The starting design is a 124-residue nanobody, modelled against an archaeal copper-binding protein with its CDR3 running along one of the target's strands and its CDR1 and CDR2 resting on a neighbouring loop.

Target sequence: MKKAAILLALLFLASCAEELPPSPPAPGETTPVQTGQLTEVTIEGFAFNPPVVTIRAGESVRFKNLDRVTHTATGDSFDTGPLASGESKEITFDTPGTYDYICTPHPNMKGKIVVQ

Starting nanobody: QVQLVESGGGSVQAGGSLRLSCAASGSTSSIFRMAWFRQAPGKGREGVAVINRGTAIYDAVKGRFTISQDNAKNTLYLQMNSLKPEDTAMYYCAAETAVDKVRPADDLRNYKYWGQGTQVTVSS

Backbone model:
Amino acid sequence: MKKAAILLALLFLASCAEELPPSPPAPGETTPVQTGQLTEVTIEGFAFNPPVVTIRAGESVRFKNLDRVTHTATGDSFDTGPLASGESKEITFDTPGTYDYICTPHPNMKGKIVVQ
Amino acid sequence: QVQLVESGGGSVQAGGSLRLSCAASGSTSSIFRMAWFRQAPGKGREGVAVINRGTAIYDAVKGRFTISQDNAKNTLYLQMNSLKPEDTAMYYCAAETAVDKVRPADDLRNYKYWGQGTQVTVSS
Repeated sequence: MKKAAILLALLFLASCAEELPPSPPAPGETTPVQTGQLTEVTIEGFAFNPPVVTIRAGESVRFKNLDRVTHTATGDSFDTGPLASGESKEITFDTPGTYDYICTPHPNMKGKIVVQ
Repeated sequence: QVQLVESGGGSVQAGGSLRLSCAASGSTSSIFRMAWFRQAPGKGREGVAVINRGTAIYDAVKGRFTISQDNAKNTLYLQMNSLKPEDTAMYYCAAETAVDKVRPADDLRNYKYWGQGTQVTVSS
């Protein structure tokens, strides 16, 4: 009977650790602006996730390739260069604007960084 | 390492034309953007034109100068038409490799590699 009390204590710790904030925005929608944080874009399933990111001038985006094939994030103003599987690169955006980009070998893969 | 060598400078009368060339060598596959800058006596170095993968993305002298490149020869060009005495300056070729920061295209801090420059003198 006392083993149930230990399980309740572990459940409270797990509940605190697993308690989630309110539901995140729908996939593919505009991501809320995150202040003072590194924003990550993952490359998986031949797609940029999330496909649209909003940041403030002076903030950075990390591009991380989770696919087995090499990808890039390439725009008119920046290029990560080739990212092998598991590789990443941070790009800092000092100038406000809208930065469209693609994967060069896979030009149907599209993304956008909005810098405010 | 990237090396840049300019040529084609010289003296010309106002209204004339010159074509500058910049030969790139070394690790040229690492080049993201190339640019022409200029510096008149007693002035700061200023951007003239920037090109990214065959597309001109900056043009300070709107319609008088044309930036272009020949990737097969790793050569950057600046066609300078309707030259004016105020175009007199040392002209520099510059290259930006893959970068950690996105700044305006004419920001000097973008460009890691520079040529030695070629003088352009326009007499009235």

All structures and binding changes described here come from computation, and none has been checked by experiment. Residues are numbered sequentially along each chain, not by an antibody scheme.

In CDR3, the backbones of Asp100 and Val102 hydrogen-bond to the target's backbone at Thr92 and Asp94. The Val102 side chain lies against target Ser77, Phe78, Phe93 and Tyr99, and on either side Asp100 and Arg103 form salt bridges with target Lys89 and Asp94, respectively. Over on the loop, CDR1's Phe32 covers target Ser77, Phe78 and Asp79. From CDR2, Asn52 hydrogen-bonds to the backbone of target Asp76, while Arg53 reaches the backbone of Gly75 and pairs with Asp79.

Round 1 makes the mutation K101T in CDR3, where the lysine leans on target Thr92. The change is predicted to boost binding, so it is carried forward. Thr101 keeps that contact and adds one with target Asp94. Threonine branches at its beta carbon and favours an extended backbone, which probably suits a segment paired with a strand.

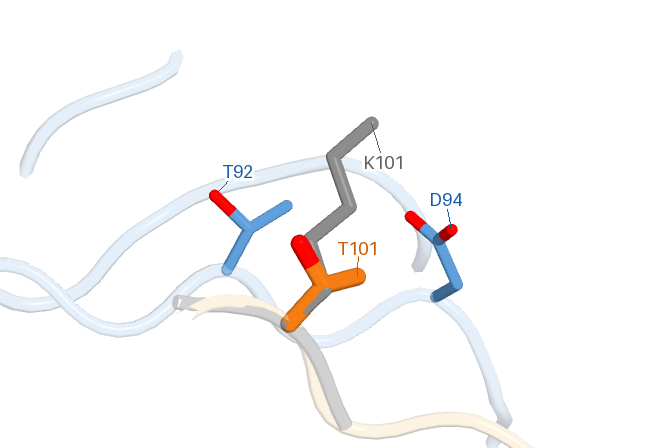
K101T beside target Thr92 and Asp94, with the old side chain in gray, the new one in orange and target residues in blue. Dashes in these pictures mark polar contacts in a single prediction; a bond that most other predictions lack is treated as absent in the text.

Round 2 combines F32Y and N52L. The nanobody's Phe32 covers target Ser77 to Asp79, and its Asn52 bonds to the Asp76 backbone. Together the mutations are predicted to diminish binding sharply. Tyr32 keeps the packing and adds hydrogen bonds to the backbone of target Gly75 and Phe78, while Leu52 merely rests against Asp76. A leucine side chain cannot hydrogen-bond, which may contribute, but the two effects cannot be separated here.

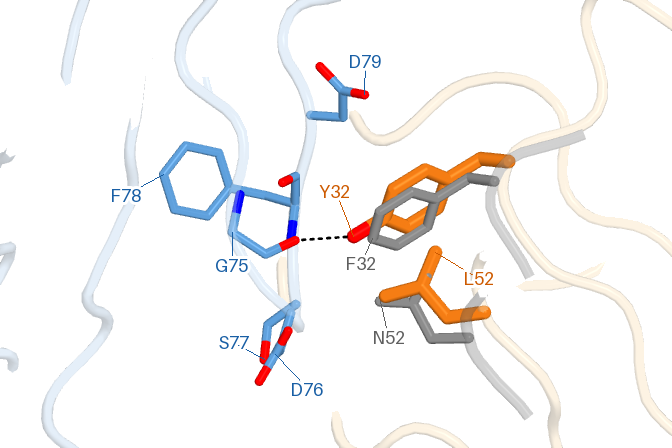
F32Y and N52L with the target loop from Gly75 to Asp79.

In round 3, CDR3 takes V99N and R103K. The nanobody's Val99 sits against target Phe78, and Arg103 pairs with target Asp94. Predicted binding is greatly diminished, and the model no longer places the nanobody with confidence. Asparagine is a polar substitute for a hydrophobic contact, and lysine offers a carboxylate fewer hydrogen bonds than arginine does, so either could be responsible.

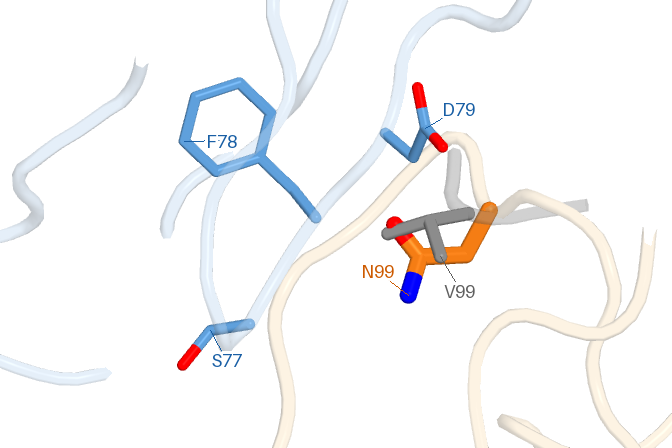
V99N near target Ser77, Phe78 and Asp79.

Round 4 tries N52G with E96Q. The first removes the CDR2 side chain bonded to the backbone of target Asp76, and the second neutralises a CDR3 glutamate with no lasting target contact. This pair is predicted to diminish binding severely. Again no reliable pose emerges, so contacts cannot explain the result. Glu96 might help to shape CDR3, but that is conjecture.

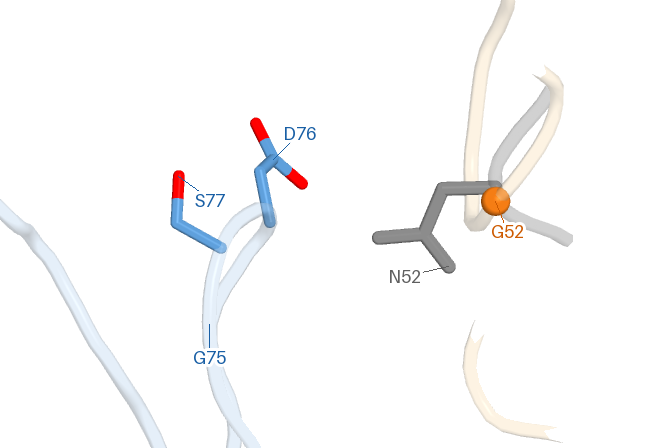
N52G, overlaid on the earlier design's pose, with target Gly75, Asp76 and Ser77.

Round 5 returns to the nanobody's Val99, the neighbour of target Phe78, with V99Y alone. The larger residue is predicted to diminish binding by a wide margin. Tyr99 of the nanobody lies against target Asp79 instead, and the pose shifts. Val102 picks up target Ser77, but Phe32 loses Asp79, Thr101 loses Asp94, and the bridge from Asp100 to Lys89 breaks. The ring seems too bulky for the space the valine fills.

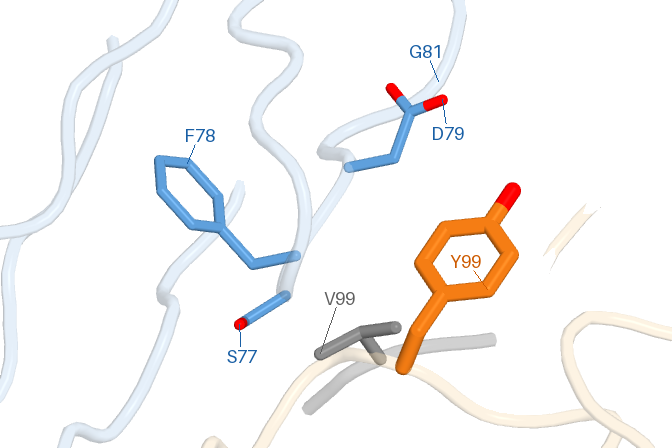
V99Y among target Ser77, Phe78, Asp79 and Gly81.

Round 6 brings D100T and A105P, both in CDR3. Asp100 has its salt bridge to target Lys89 and its backbone bond to Thr92, whereas Ala105 makes no consistent contact. The model predicts that the pair boosts binding, and both mutations join K101T in the best design so far. Thr100 gives up the salt bridge but keeps the backbone bond, and Pro105 stays off the target. Since no contact is gained at either site, the benefit may be conformational, with threonine favouring the strand or proline stiffening the loop.

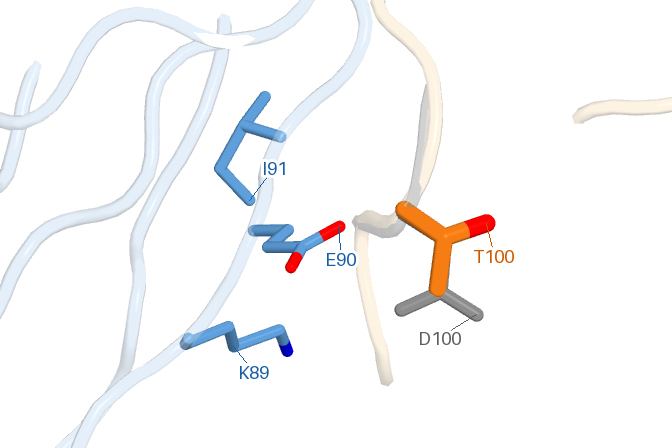
D100T alongside target Lys89, Glu90 and Ile91.

Round 7 tests T100S with V102Y. Both CDR3 residues pair with the target's backbone, and Val102 also nestles against target Phe78, Phe93 and Tyr99. Binding is predicted to be heavily diminished, and the complex has no dependable pose. A tyrosine may not fit among those three rings, and serine lacks threonine's branch, though neither is tested alone.

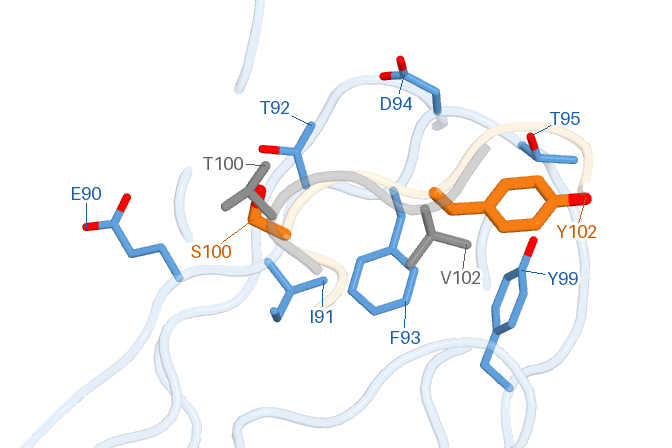
V102Y and T100S, overlaid on the earlier design's pose, with target Glu90 to Thr95 and Tyr99.

Round 8 introduces T100A and T101A, where the nanobody's Thr100 bonds to the backbone of target Thr92 and Thr101 touches Thr92 and Asp94. The two alanines are predicted to diminish binding drastically. Ala100 retains the backbone bond, but Ala101 only grazes its two neighbours. Lost packing and a weaker preference for the extended conformation are both plausible causes.

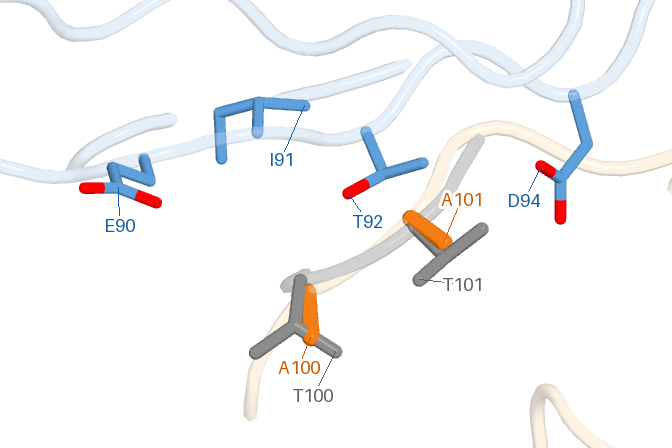
T100A and T101A opposite target Glu90, Ile91, Thr92 and Asp94.

Round 9 pairs F32Y, at the ring covering target Ser77 to Asp79, with A98L, at a CDR3 alanine that has no regular partner. The prediction is diminished binding. Tyr32 bonds to the backbone of target Phe78 but now packs only against Asp79, and Leu98 just brushes target Lys89. The thinner packing on the loop may be the cost, with little from the leucine to offset it.

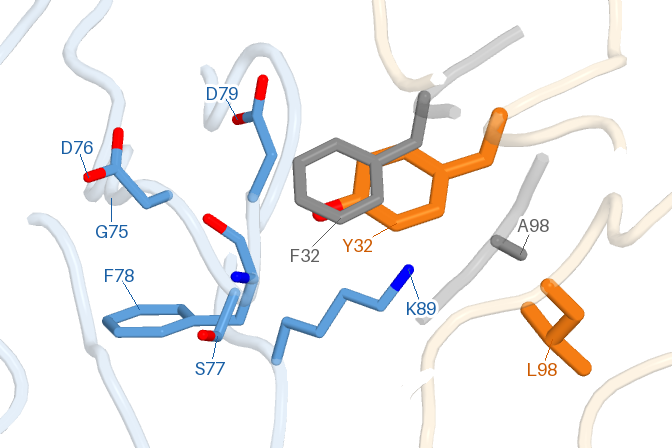
F32Y and A98L with target Gly75 to Asp79 and Lys89.

Round 10 alters CDR1 with F32L and R33K. Phe32 lies across the target loop, while Arg33 only skims target Asp76. These mutations are predicted to diminish binding markedly. The pose moves, Leu32 holds no stable contact, and Lys33 faintly touches target Ser77. Leucine probably cannot replace the broad, flat ring, although the lysine may share the blame.

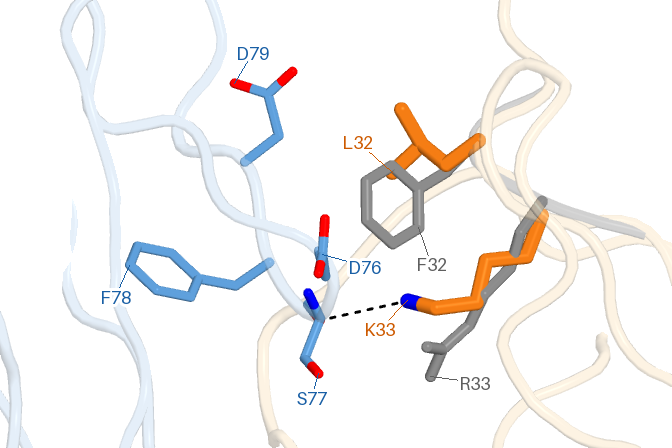
F32L and R33K by target Asp76 to Asp79, with the old binder overlaid on the new pose.

Round 11 adds two charges, I57R in CDR2 and A98E in CDR3, at positions that have no persistent contact with the target. The combination is predicted to boost binding, and both are kept. Arg57 lies against target Asp76 and forms a salt bridge with it, while Glu98 bridges to target Lys89, which lost its partner in round 6. Each new charge meets an opposite one, a likely source of the gain, though this round does not apportion it.

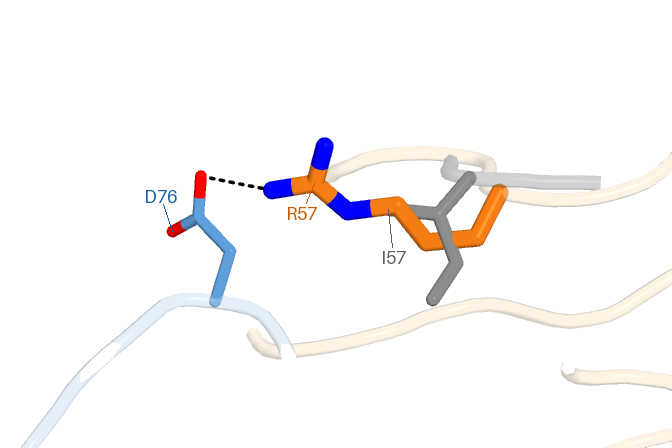
I57R next to target Asp76.

Round 12 joins F32Y to the reversion R57I, changing the nanobody's ring on target Ser77 to Asp79 and its arginine on Asp76. Here the predicted binding is much diminished. Ile57 does not engage the target, and Tyr32 is left with only target Phe78, through packing and a backbone hydrogen bond. Two holds on the same loop appear to loosen at once.

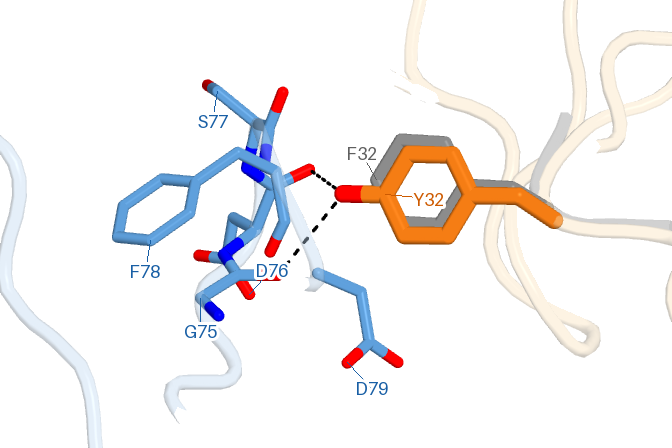
F32Y over target Gly75 to Asp79.

Round 13 makes T55R, at a CDR2 threonine without a steady partner, and T101V, at the CDR3 threonine touching target Thr92 and Asp94. Predicted binding is essentially unchanged, so neither is adopted. Val101 keeps both contacts, and Arg55 forms a salt bridge with target Asp76. That aspartate already has Arg57 as a partner, so a second arginine may have little to add.

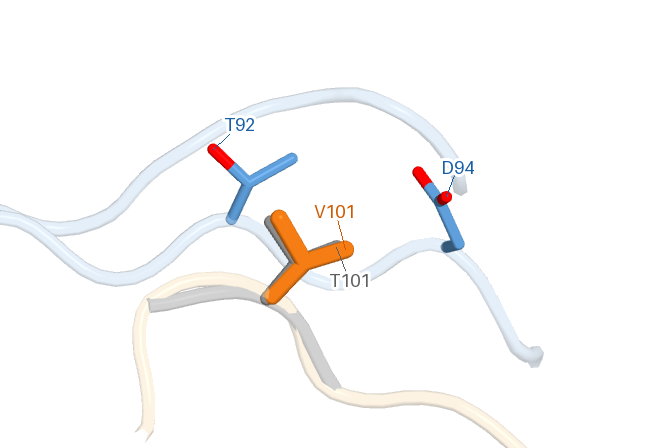
T101V against target Thr92 and Asp94.

Round 14 combines N52G, removing the side chain bonded to the backbone of target Asp76, with P104R, at a CDR3 proline in glancing contact with target Thr95. The pair is predicted to leave binding about level, and the best design so far stands. Arg104 gains a backbone hydrogen bond to Thr95, and Val102 touches target Ser77. Meanwhile Gly52 loses contact, Arg57 lets go of Asp76, and the nanobody's Val99 loses a backbone hydrogen bond to Lys89. Gains and losses may cancel. Glycine at 52 is evidently tolerable in this setting, so round 4 cannot simply be pinned on it.

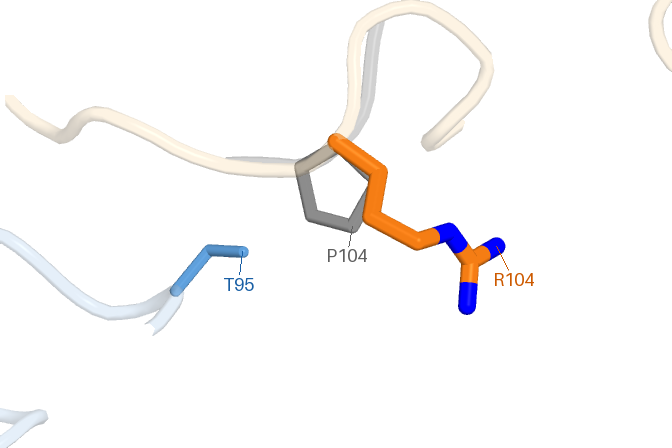
P104R beside target Thr95.

Round 15 takes T101V by itself, at the CDR3 position contacting target Thr92 and Asp94. No appreciable change in binding is predicted, and the threonine stays. Valine has nearly the same shape and touches the same two residues, suggesting that the compact, branched side chain matters more than the hydroxyl.

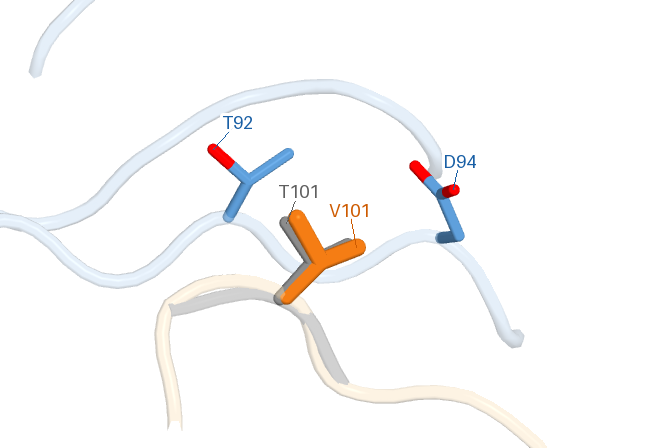
The single mutation T101V with target Thr92 and Asp94.

Round 16 isolates F32Y, adding a hydroxyl to the CDR1 ring that covers target Ser77, Phe78 and Asp79. On its own, it is predicted to diminish binding. Tyr32 bonds to the backbone of target Asp76 and Phe78 and still packs on Phe78 and Asp79, but no longer on Ser77. Every tyrosine variant here gains hydrogen bonds yet fares worse, perhaps because they do not repay the cost of stripping water from the hydroxyl. The larger drop in round 12 also implies that Arg57 contributes when tyrosine is present.

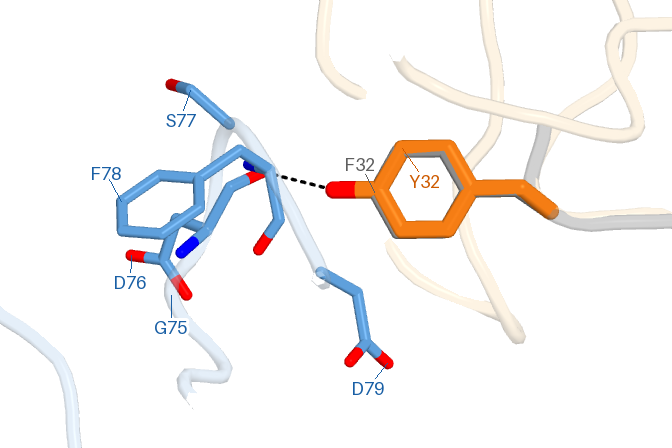
F32Y by target Gly75 to Asp79, with the old binder overlaid on the new pose.

The best design overall is the one from round 11, carrying I57R, A98E, D100T, K101T and A105P. Its interface is modelled with confidence, and it is predicted to bind far better than the starting nanobody.

Final nanobody: QVQLVESGGGSVQAGGSLRLSCAASGSTSSIFRMAWFRQAPGKGREGVAVINRGTARYDAVKGRFTISQDNAKNTLYLQMNSLKPEDTAMYYCAAETEVTTVRPPDDLRNYKYWGQGTQVTVSS

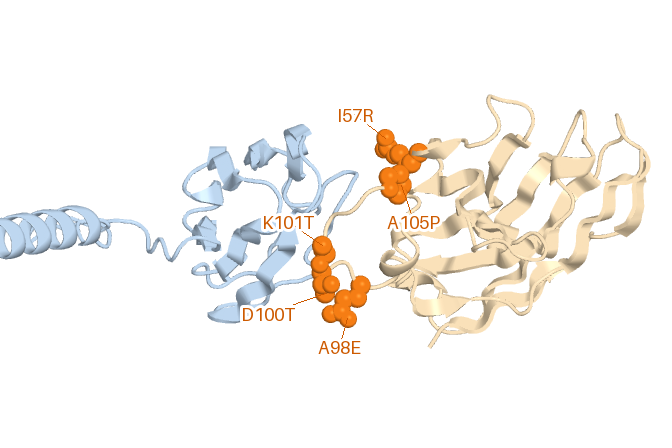
The whole final complex, with the target in pale blue, the nanobody in pale orange and the side chains that differ from the start as orange spheres.

For this target, the predictions favour a CDR3 that pairs with the backbone of Thr92 and Asp94 and carries compact, beta-branched side chains. That means valine at nanobody position 99 against target Phe78, threonine at 100, threonine or valine at 101, and valine at 102 against target Phe78, Phe93 and Tyr99. Proline at 105 accompanies these, though its own contribution is untested. On the target loop from Ser77 to Asp79, the preferred cover is phenylalanine at position 32.

Around that core, the predictions favour complementary charges: Arg57 for target Asp76, Arg53 for Asp79, Arg103 for Asp94 and Glu98 for Lys89. Asn52 supplies a hydrogen bond to the loop but seems less essential. The clearest things to avoid are tyrosines at nanobody positions 32 and 99. Bulk at 102, leucine at 32 and trimming 100 and 101 to alanine also look unfavourable, although these appear only in paired mutations. Extra hydrogen bonds or a second salt bridge to Asp76 bring no predicted benefit merely by being there.